# Substitutions in a minibinder against methylmalonyl-CoA mutase

Target, methylmalonyl-CoA mutase (possibly a single domain): MSDNNLNKIRVLIAKPGLDGHDRGAKVVARALRDAGFEVIYTGLRQTPEMIVESAIQEDVDAIGLSLLSGAHMTIFPRVRKLMDENGLEDVILFGGGIISESDAKILKEQYGVAGVFGPGTLMSTIIDFLKDELRKRGKLPPEEPAAAESTDEAKEA

Starting minibinder: NELDTEDQKEIKEAINLPGRYPMGPLFKRIYEKNKSKFESSYDFLKWVEGFDFISDEIFDEIMDSL

Folding the sequences together gives this model.
């Protein structure tokens, strides 16, 4: 069930680096769009500079990076730095790929990456993560009890 | 592998048929048969994305069918 307030939320999905394979990023973008988000998919081989420029131009609420292993410790820090330099401190930075637990911890603790997701992560996990982060930032109203199977949510169904 | 051998055989047979086979409806039926193994159609699609024998055009057809 779509959240009526998600259509005001813009999520940028980008595939930086040299990876030529974008099936997974397209599935994530489609899933987020069907959940109600406004999704901007930049396509392949975006530089950190291009990603942050697009985020500014589109006034996004979140940036999701789809990465191959090995590039994440270069690209996430660079995107974080550019975001901070351009006043995007409150924009959610998240992403996925084949990323070790130790690298994920560094990205979260040192570079402000709000979520790091492996290849087997359920789409519902990513969607719920975004909703939670947006609520923390005051960009979504508190969760309605419909997800808890409350009787009061039926009028939204 | 999440699919039983019957489903795998059906996919392989469809790929080898002469002419264009409607892969979207085929994969939709397979997803519906195996729905309990996947939380959503998007999770099924993430699993299908790893199939090397599926072209990007066919993958897009499958995605559009679900």
């Amino acid at each position: 069930m779509s959240d009526n307030n998600l259509n005001k939320i813009r999520v940028l999905i980008a595939k930086p680096g040299l990876d030529g394979h974008d099936r997974g990023a397209k599935v994530v973008a489609r899933a987020l769009r069907d959940a109600g988000f406004e999704v901007i998919y930049t396509g392949l081989r975006q530089t950190p500079e291009m990603i942050v420029e697009s985020a500014i131009q589109e006034d996004v609420d979140a940036i999701g990076l789809s990465l191959l292993s090995g590039a994440h410790m270069t690209i996430f820090p660079r995107v974080r730095k550019l975001m901070d330099e351009n006043g995007l401190e409150d924009v959610i930075l998240f992403g996925g790929g084949i990323i070790s637990e130790s690298d994920a911890k560094i990205l979260k603790e040192q570079y402000g990456v709000a979520g790091v997701f492996g290849p087997g992560t359920l789409m519902s996990t990513i969607i719920d993560f975004l909703k939670d982060e947006l609520r923390k930032r005051g960009k979504l109203p508190p969760e309605e009890p419909a997800a808890a199977e409350s009787t009061d949510e039926a009028k939204e169904a | 592998n999440e699919l039983d051998t019957e489903d795998q055989k059906e996919i392989k047979e469809a790929i080898n048929l002469p002419g264009r086979y409607p892969m979207g409806p085929l994969f939709k039926r397979i997803y519906e048969k195996n729905k309990s193994k996947f939380e959503s159609s998007y999770d099924f699609l993430k699993w299908v994305e790893g199939f090397d024998f599926i072209s990007d055009e066919i993958f897009d057809e499958i995605m559009d069918s679900l």

All structures and binding outcomes here were predicted by computation, not measured.

## Helix 4 and the binder's loops

Once E39R, F59K and D64H were introduced, the starting design became a weaker predicted binder and was not carried forward in that form. The binder's loop residue Glu39 had rested on target Leu122 and hydrogen-bonded to Ser124. In helix 4, Phe59 had covered target Arg23 and Val27, while Asp64 only grazed Arg30. The candidate could not be placed reliably. Added positive charge near the target's arginines may have hurt, but no single substitution could be blamed.

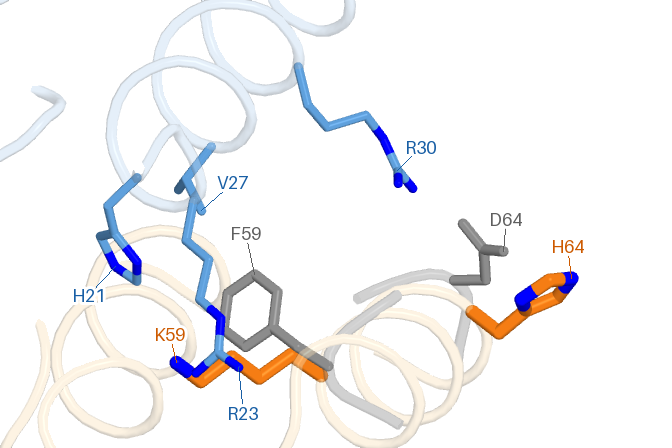
F59K and D64H, laid onto the earlier design's pose near target Arg23, Val27 and Arg30, with old side chains gray, new ones orange and target residues blue. Throughout, dashed lines are the polar contacts of just the one model drawn; some don't hold up in repeat predictions, and the text doesn't count them.

After F51Y, the binder was predicted to hold the target about as tightly as the current lead, still the starting design. Loop residue Phe51 had only brushed target Arg23. Tyr51 hydrogen-bonded to that arginine through its backbone, but the binder's Glu49 lost an equivalent bond, suggesting an even trade.

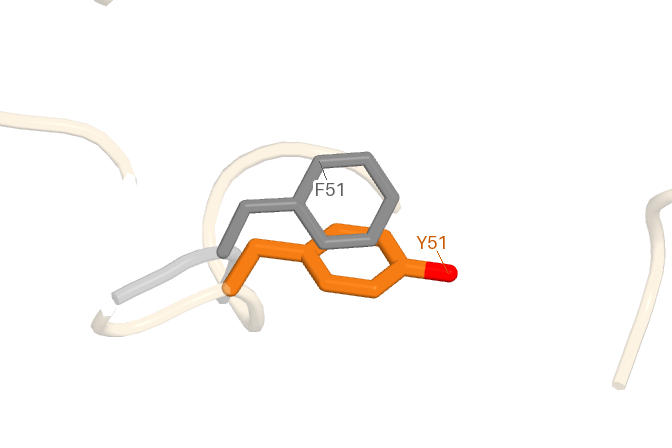
F51Y, with no target residue close enough to be drawn.

With the current lead as the baseline, F51M left predicted affinity essentially unchanged. Like the phenylalanine, Met51 made only glancing contact with target Arg23, so an aromatic ring seemed unnecessary here. Neither substitution at position 51 was kept.

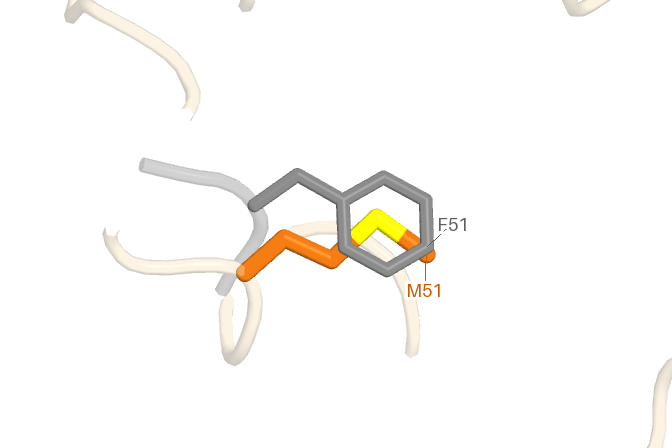
F51M, with no target residue near enough to appear.

## Helix 3

Once K46E was introduced, the modelled binder was neither tighter nor weaker, and Lys46 stayed. The lysine had lain against target Val27 and Met123, whereas glutamate kept only the Met123 contact. Indifference to a charge reversal suggested that neither charge was useful beside these nonpolar residues.

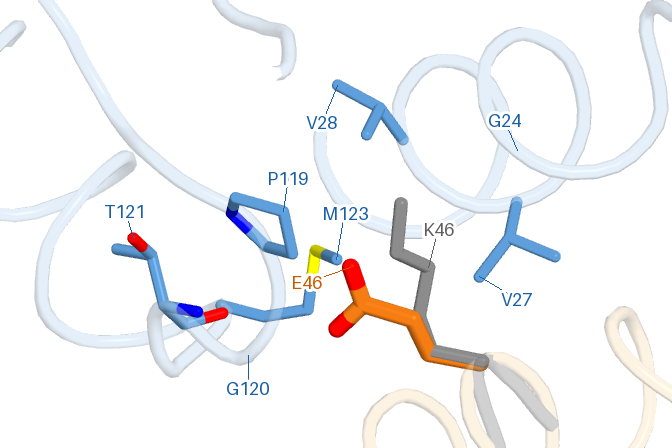
K46E, with target residues including Gly24, Val27, Val28 and Met123.

After D43N, the binder was expected to hold the target more loosely than the current lead did. Its Asp43 had packed against target Leu122 and hydrogen-bonded to the backbone of Met123, and the asparagine candidate had no dependable pose. The two side chains are similar in size, so the charged carboxylate, a stronger hydrogen-bond acceptor, probably mattered.

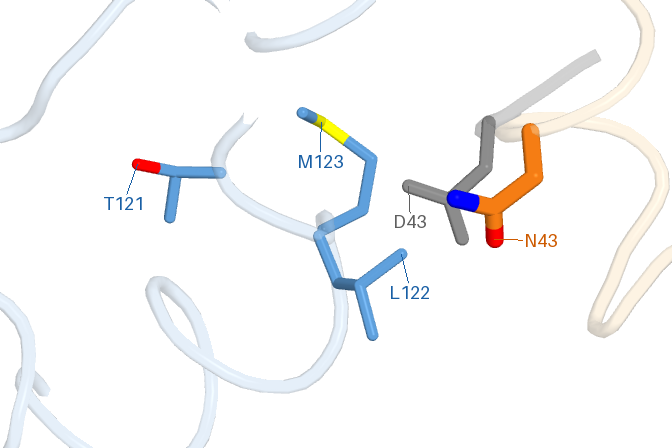
D43N beside target Thr121, Leu122 and Met123.

## Helix 4 along the target's helix

Against the current lead, D56Y lowered predicted affinity. The binder's Asp56 had formed a salt bridge with target Arg23, which a bulky, neutral tyrosine cannot reproduce. No trustworthy pose emerged, consistent with that charge pair helping to anchor helix 4.

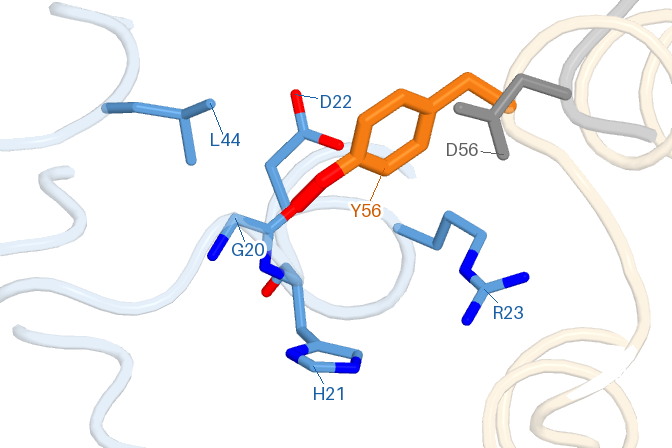
D56Y near target His21, Asp22 and Arg23.

With M63W in place, the design became a weaker predicted binder. Its Met63 had leaned on target Val27, and the tryptophan candidate's placement was uncertain. A rigid indole may have been too large for a space that flexible methionine could fit. Both helix 4 substitutions were dropped.

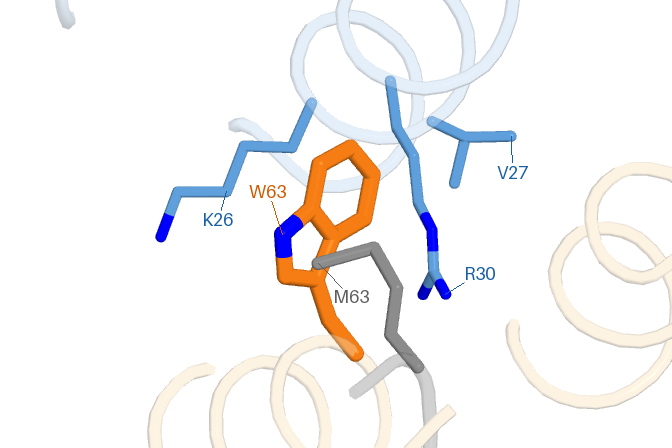
M63W beside target Lys26, Val27 and Arg30.

## Helix 3 and its surroundings

After K46M, the binder was predicted to hold the target far more tightly, and this candidate became the current lead. Met46 kept the lysine's contacts with target Val27 and Met123 and also packed against Gly24, although the binder's Glu49 lost its hydrogen bond to the Gly24 backbone. Since lysine and glutamate had performed alike, the likely benefit was an uncharged, hydrophobic side chain on a nonpolar patch.

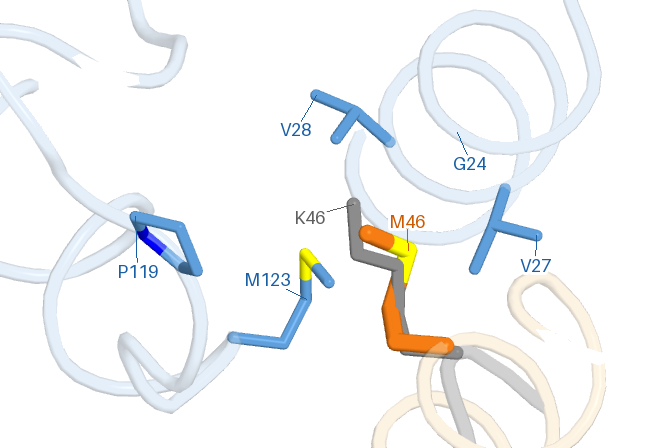
K46M among target Gly24, Val27, Val28, Pro119 and Met123.

Relative to this new lead, E39S, Y42T and F51V together reduced computed affinity and were discarded. Ser39 lost the hydrogen bond to target Ser124 and hardly reached Leu122. Thr42 still touched target Val27, Arg30 and Ala31, but lacked the tyrosine's packing on Asp34 and Met123 and its hydrogen bond to Asp34. Val51 lost the backbone bond to Arg23 that Phe51 made in this lead.

Elsewhere in the binder, Asp43 gained packing on Met123, while Glu49 lost its backbone bond to Arg23 and Met63 its packing on Arg30. The shorter side chains apparently covered too little of the target, though their separate effects were unknown.

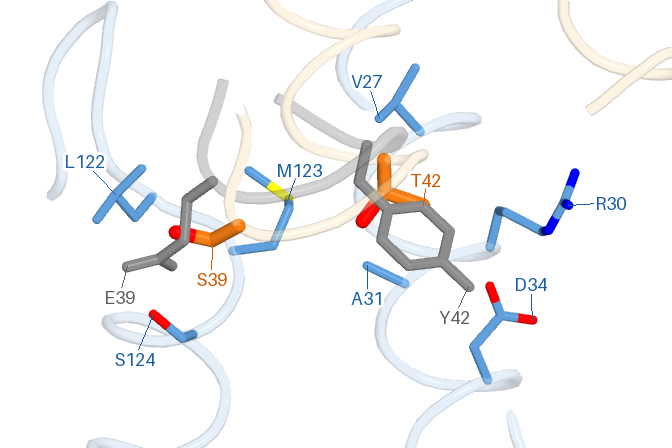
Y42T and E39S, with target Val27, Arg30, Ala31, Asp34 and Leu122 to Ser124.

Once E39Q, D56A and F59L were introduced, the binder became much weaker in the prediction, and the current lead stood. The substitutions removed the charge from the binder's partner for target Ser124, the carboxylate paired with Arg23, and the ring covering Arg23 and Val27. No reliable pose remained. Losing the salt bridge was a plausible contributor, given D56Y, but was not isolated here.

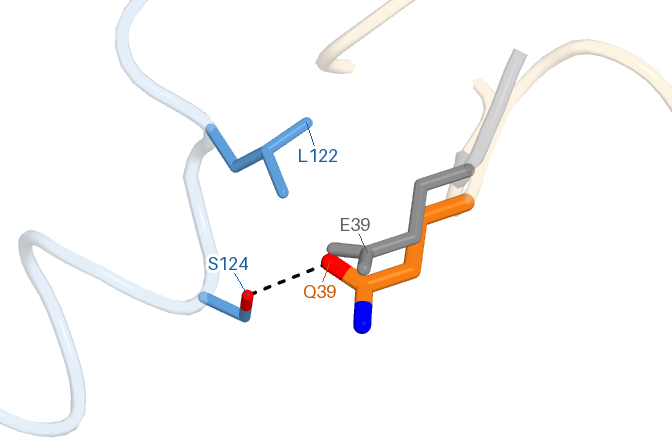
E39Q beside target Leu122 and Ser124.

After D43I, the predicted hold on the target was far looser than the current lead's, and Asp43 was retained. The complex could not be modelled with confidence. Isoleucine might seem suited to target Leu122, but its side chain cannot hydrogen-bond to the Met123 backbone. Together with D43N, this suggested that the polar interaction mattered more than added hydrophobicity.

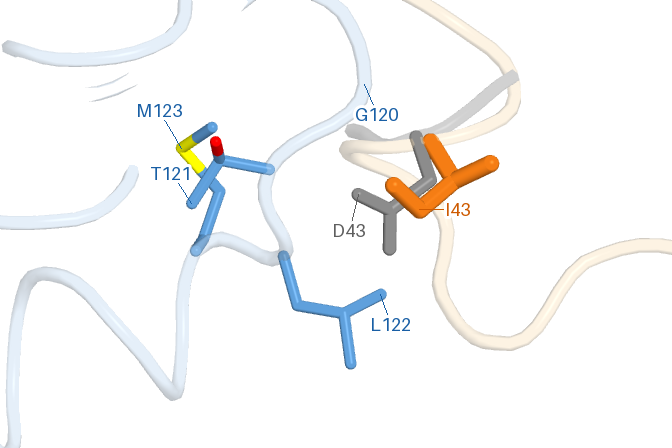
D43I next to target Gly120, Thr121, Leu122 and Met123.

Taking the current lead as the baseline, E49S raised predicted affinity and was carried forward alongside K46M. Ser49, in helix 3, kept the glutamate's backbone hydrogen bond and packing with target Arg23. It gave up contact with Gly24, and the binder's Tyr42 stopped packing on Val27. These losses did not explain the gain, although a small, neutral residue may be easier to bury here than a carboxylate.

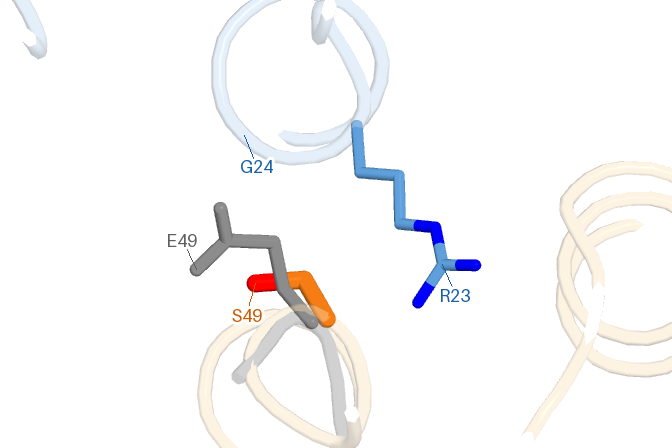
E49S beside target Arg23 and Gly24.

## Helix 4 at target Arg30

Once M63D was introduced, the design became a much weaker predicted binder and was set aside. In the current lead, Met63 packed against target Lys26, Val27 and Arg30. Asp63 kept a backbone hydrogen bond to Arg30 and added a salt bridge to it, but lost all that packing, while the binder's Tyr42 regained contact with Val27. Nonpolar coverage appeared to be worth more than the new charge pair and, judging by M63W, needed a side chain of suitable shape.

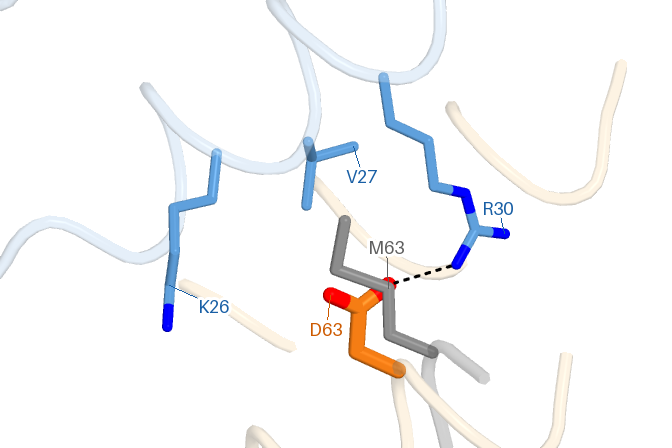
M63D beside target Lys26, Val27 and Arg30.

## Around the target's Gly120 to Ser124 stretch

After E39R, L45F and L66I, the modelled binder held the target more loosely than the current lead, which stayed in place. Arg39 remained on target Leu122 but hydrogen-bonded to the Gly120 backbone instead of Ser124. Phe45 in helix 3 packed on Val27 as leucine had, and Ile66 at the binder's C terminus still only skimmed Arg30.

The binder's Tyr42 gained contact with Val27, but Met46 lost Met123, and Asp43 lost both its Leu122 packing and its bond to the Met123 backbone. Disturbing Asp43 may have been the cost, though no one substitution could be held responsible.

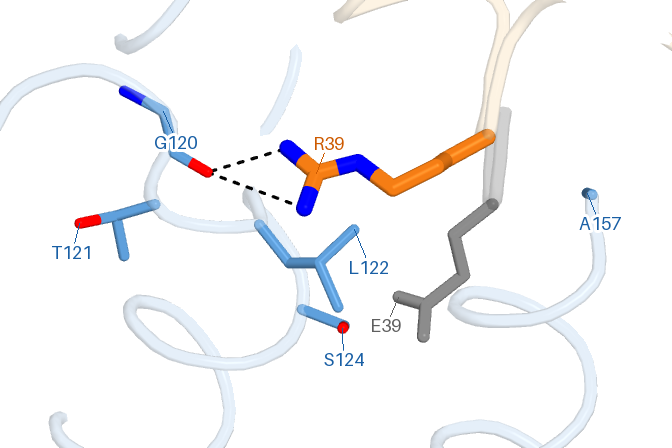
E39R with target Gly120, Thr121, Leu122 and Ser124.

Compared with the current lead, E39D kept predicted affinity at about baseline and was not adopted. Asp39 preserved both the packing on target Leu122 and the hydrogen bond to Ser124, so either acidic side chain seemed able to serve this site.

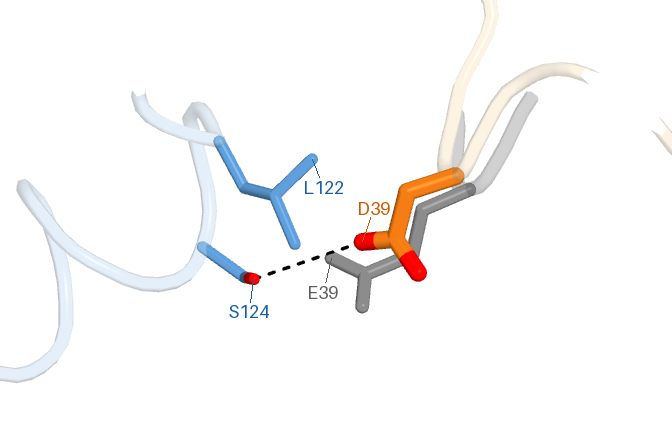
E39D beside target Leu122 and Ser124.

## The edges of the interface

Once E2L, S41K and S55T were introduced, the design became a tighter predicted binder, and all three were kept. Binder position 2 had no stable target contact before or after. In helix 3, Ser41 had none either, whereas Lys41 sat near the like charge of target Arg30, normally an unfavorable arrangement. Loop residue Thr55 kept the serine's backbone hydrogen bond to Arg23, and the binder's Met46 lost contact with Met123. The contacts did not account for the improvement, and no substitution could be credited alone.

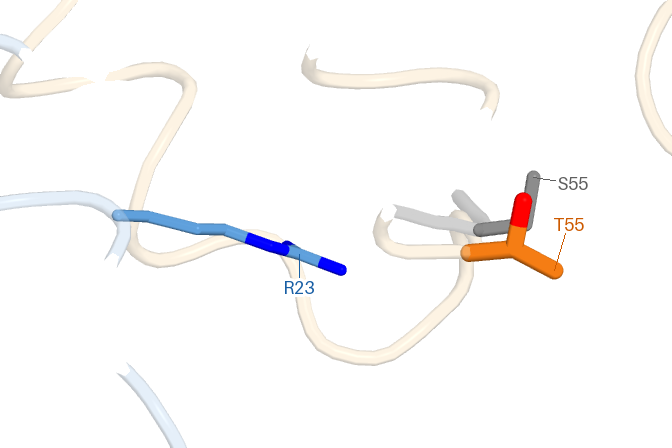
S55T beside target Arg23.

## What the target wants from a binder

The best design overall carried E2L, S41K, K46M, E49S and S55T. It had a confidently modelled interface and was predicted to bind far more tightly than the starting design.

Final sequence: NLLDTEDQKEIKEAINLPGRYPMGPLFKRIYEKNKSKFESKYDFLMWVSGFDFITDEIFDEIMDSL

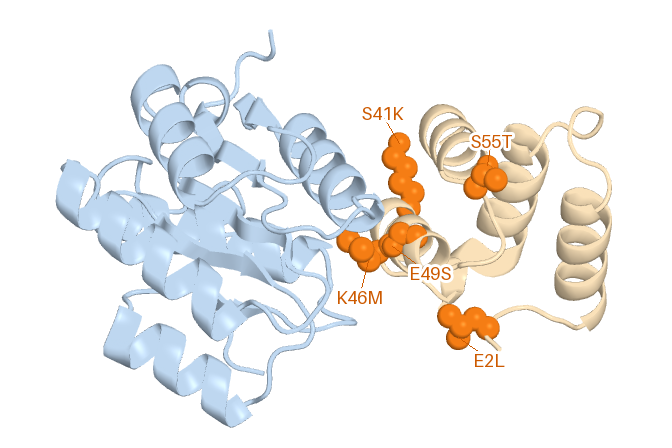
The whole final complex, with the target pale blue, the binder pale orange and side chains that differ from the start as orange spheres.

The predictions favored nonpolar coverage of the target helix around Val27. Methionine at binder position 46 clearly outperformed either charged residue tried, and methionine at 63 beat both tryptophan and aspartate. Tyr42, Leu45 and Phe59 completed this surface, with Tyr42 also hydrogen-bonding to target Asp34, although these were only changed in combinations.

Around that patch, the predictions favored well-placed acids on the binder: Asp43 at the target's Met123 backbone, Asp56 against Arg23, and glutamate or aspartate at 39 beside Ser124. Asp60 paired with target Lys26 but was never varied. Near Arg23, which also bonded to the backbone of the binder's loop, small, neutral serine was preferred to glutamate at 49, and position 51 tolerated phenylalanine, tyrosine or methionine.

The predictions argued against replacing Asp43 or Asp56 with neutral residues, putting a bulky ring at 63, or trading that position's hydrophobic packing for a salt bridge.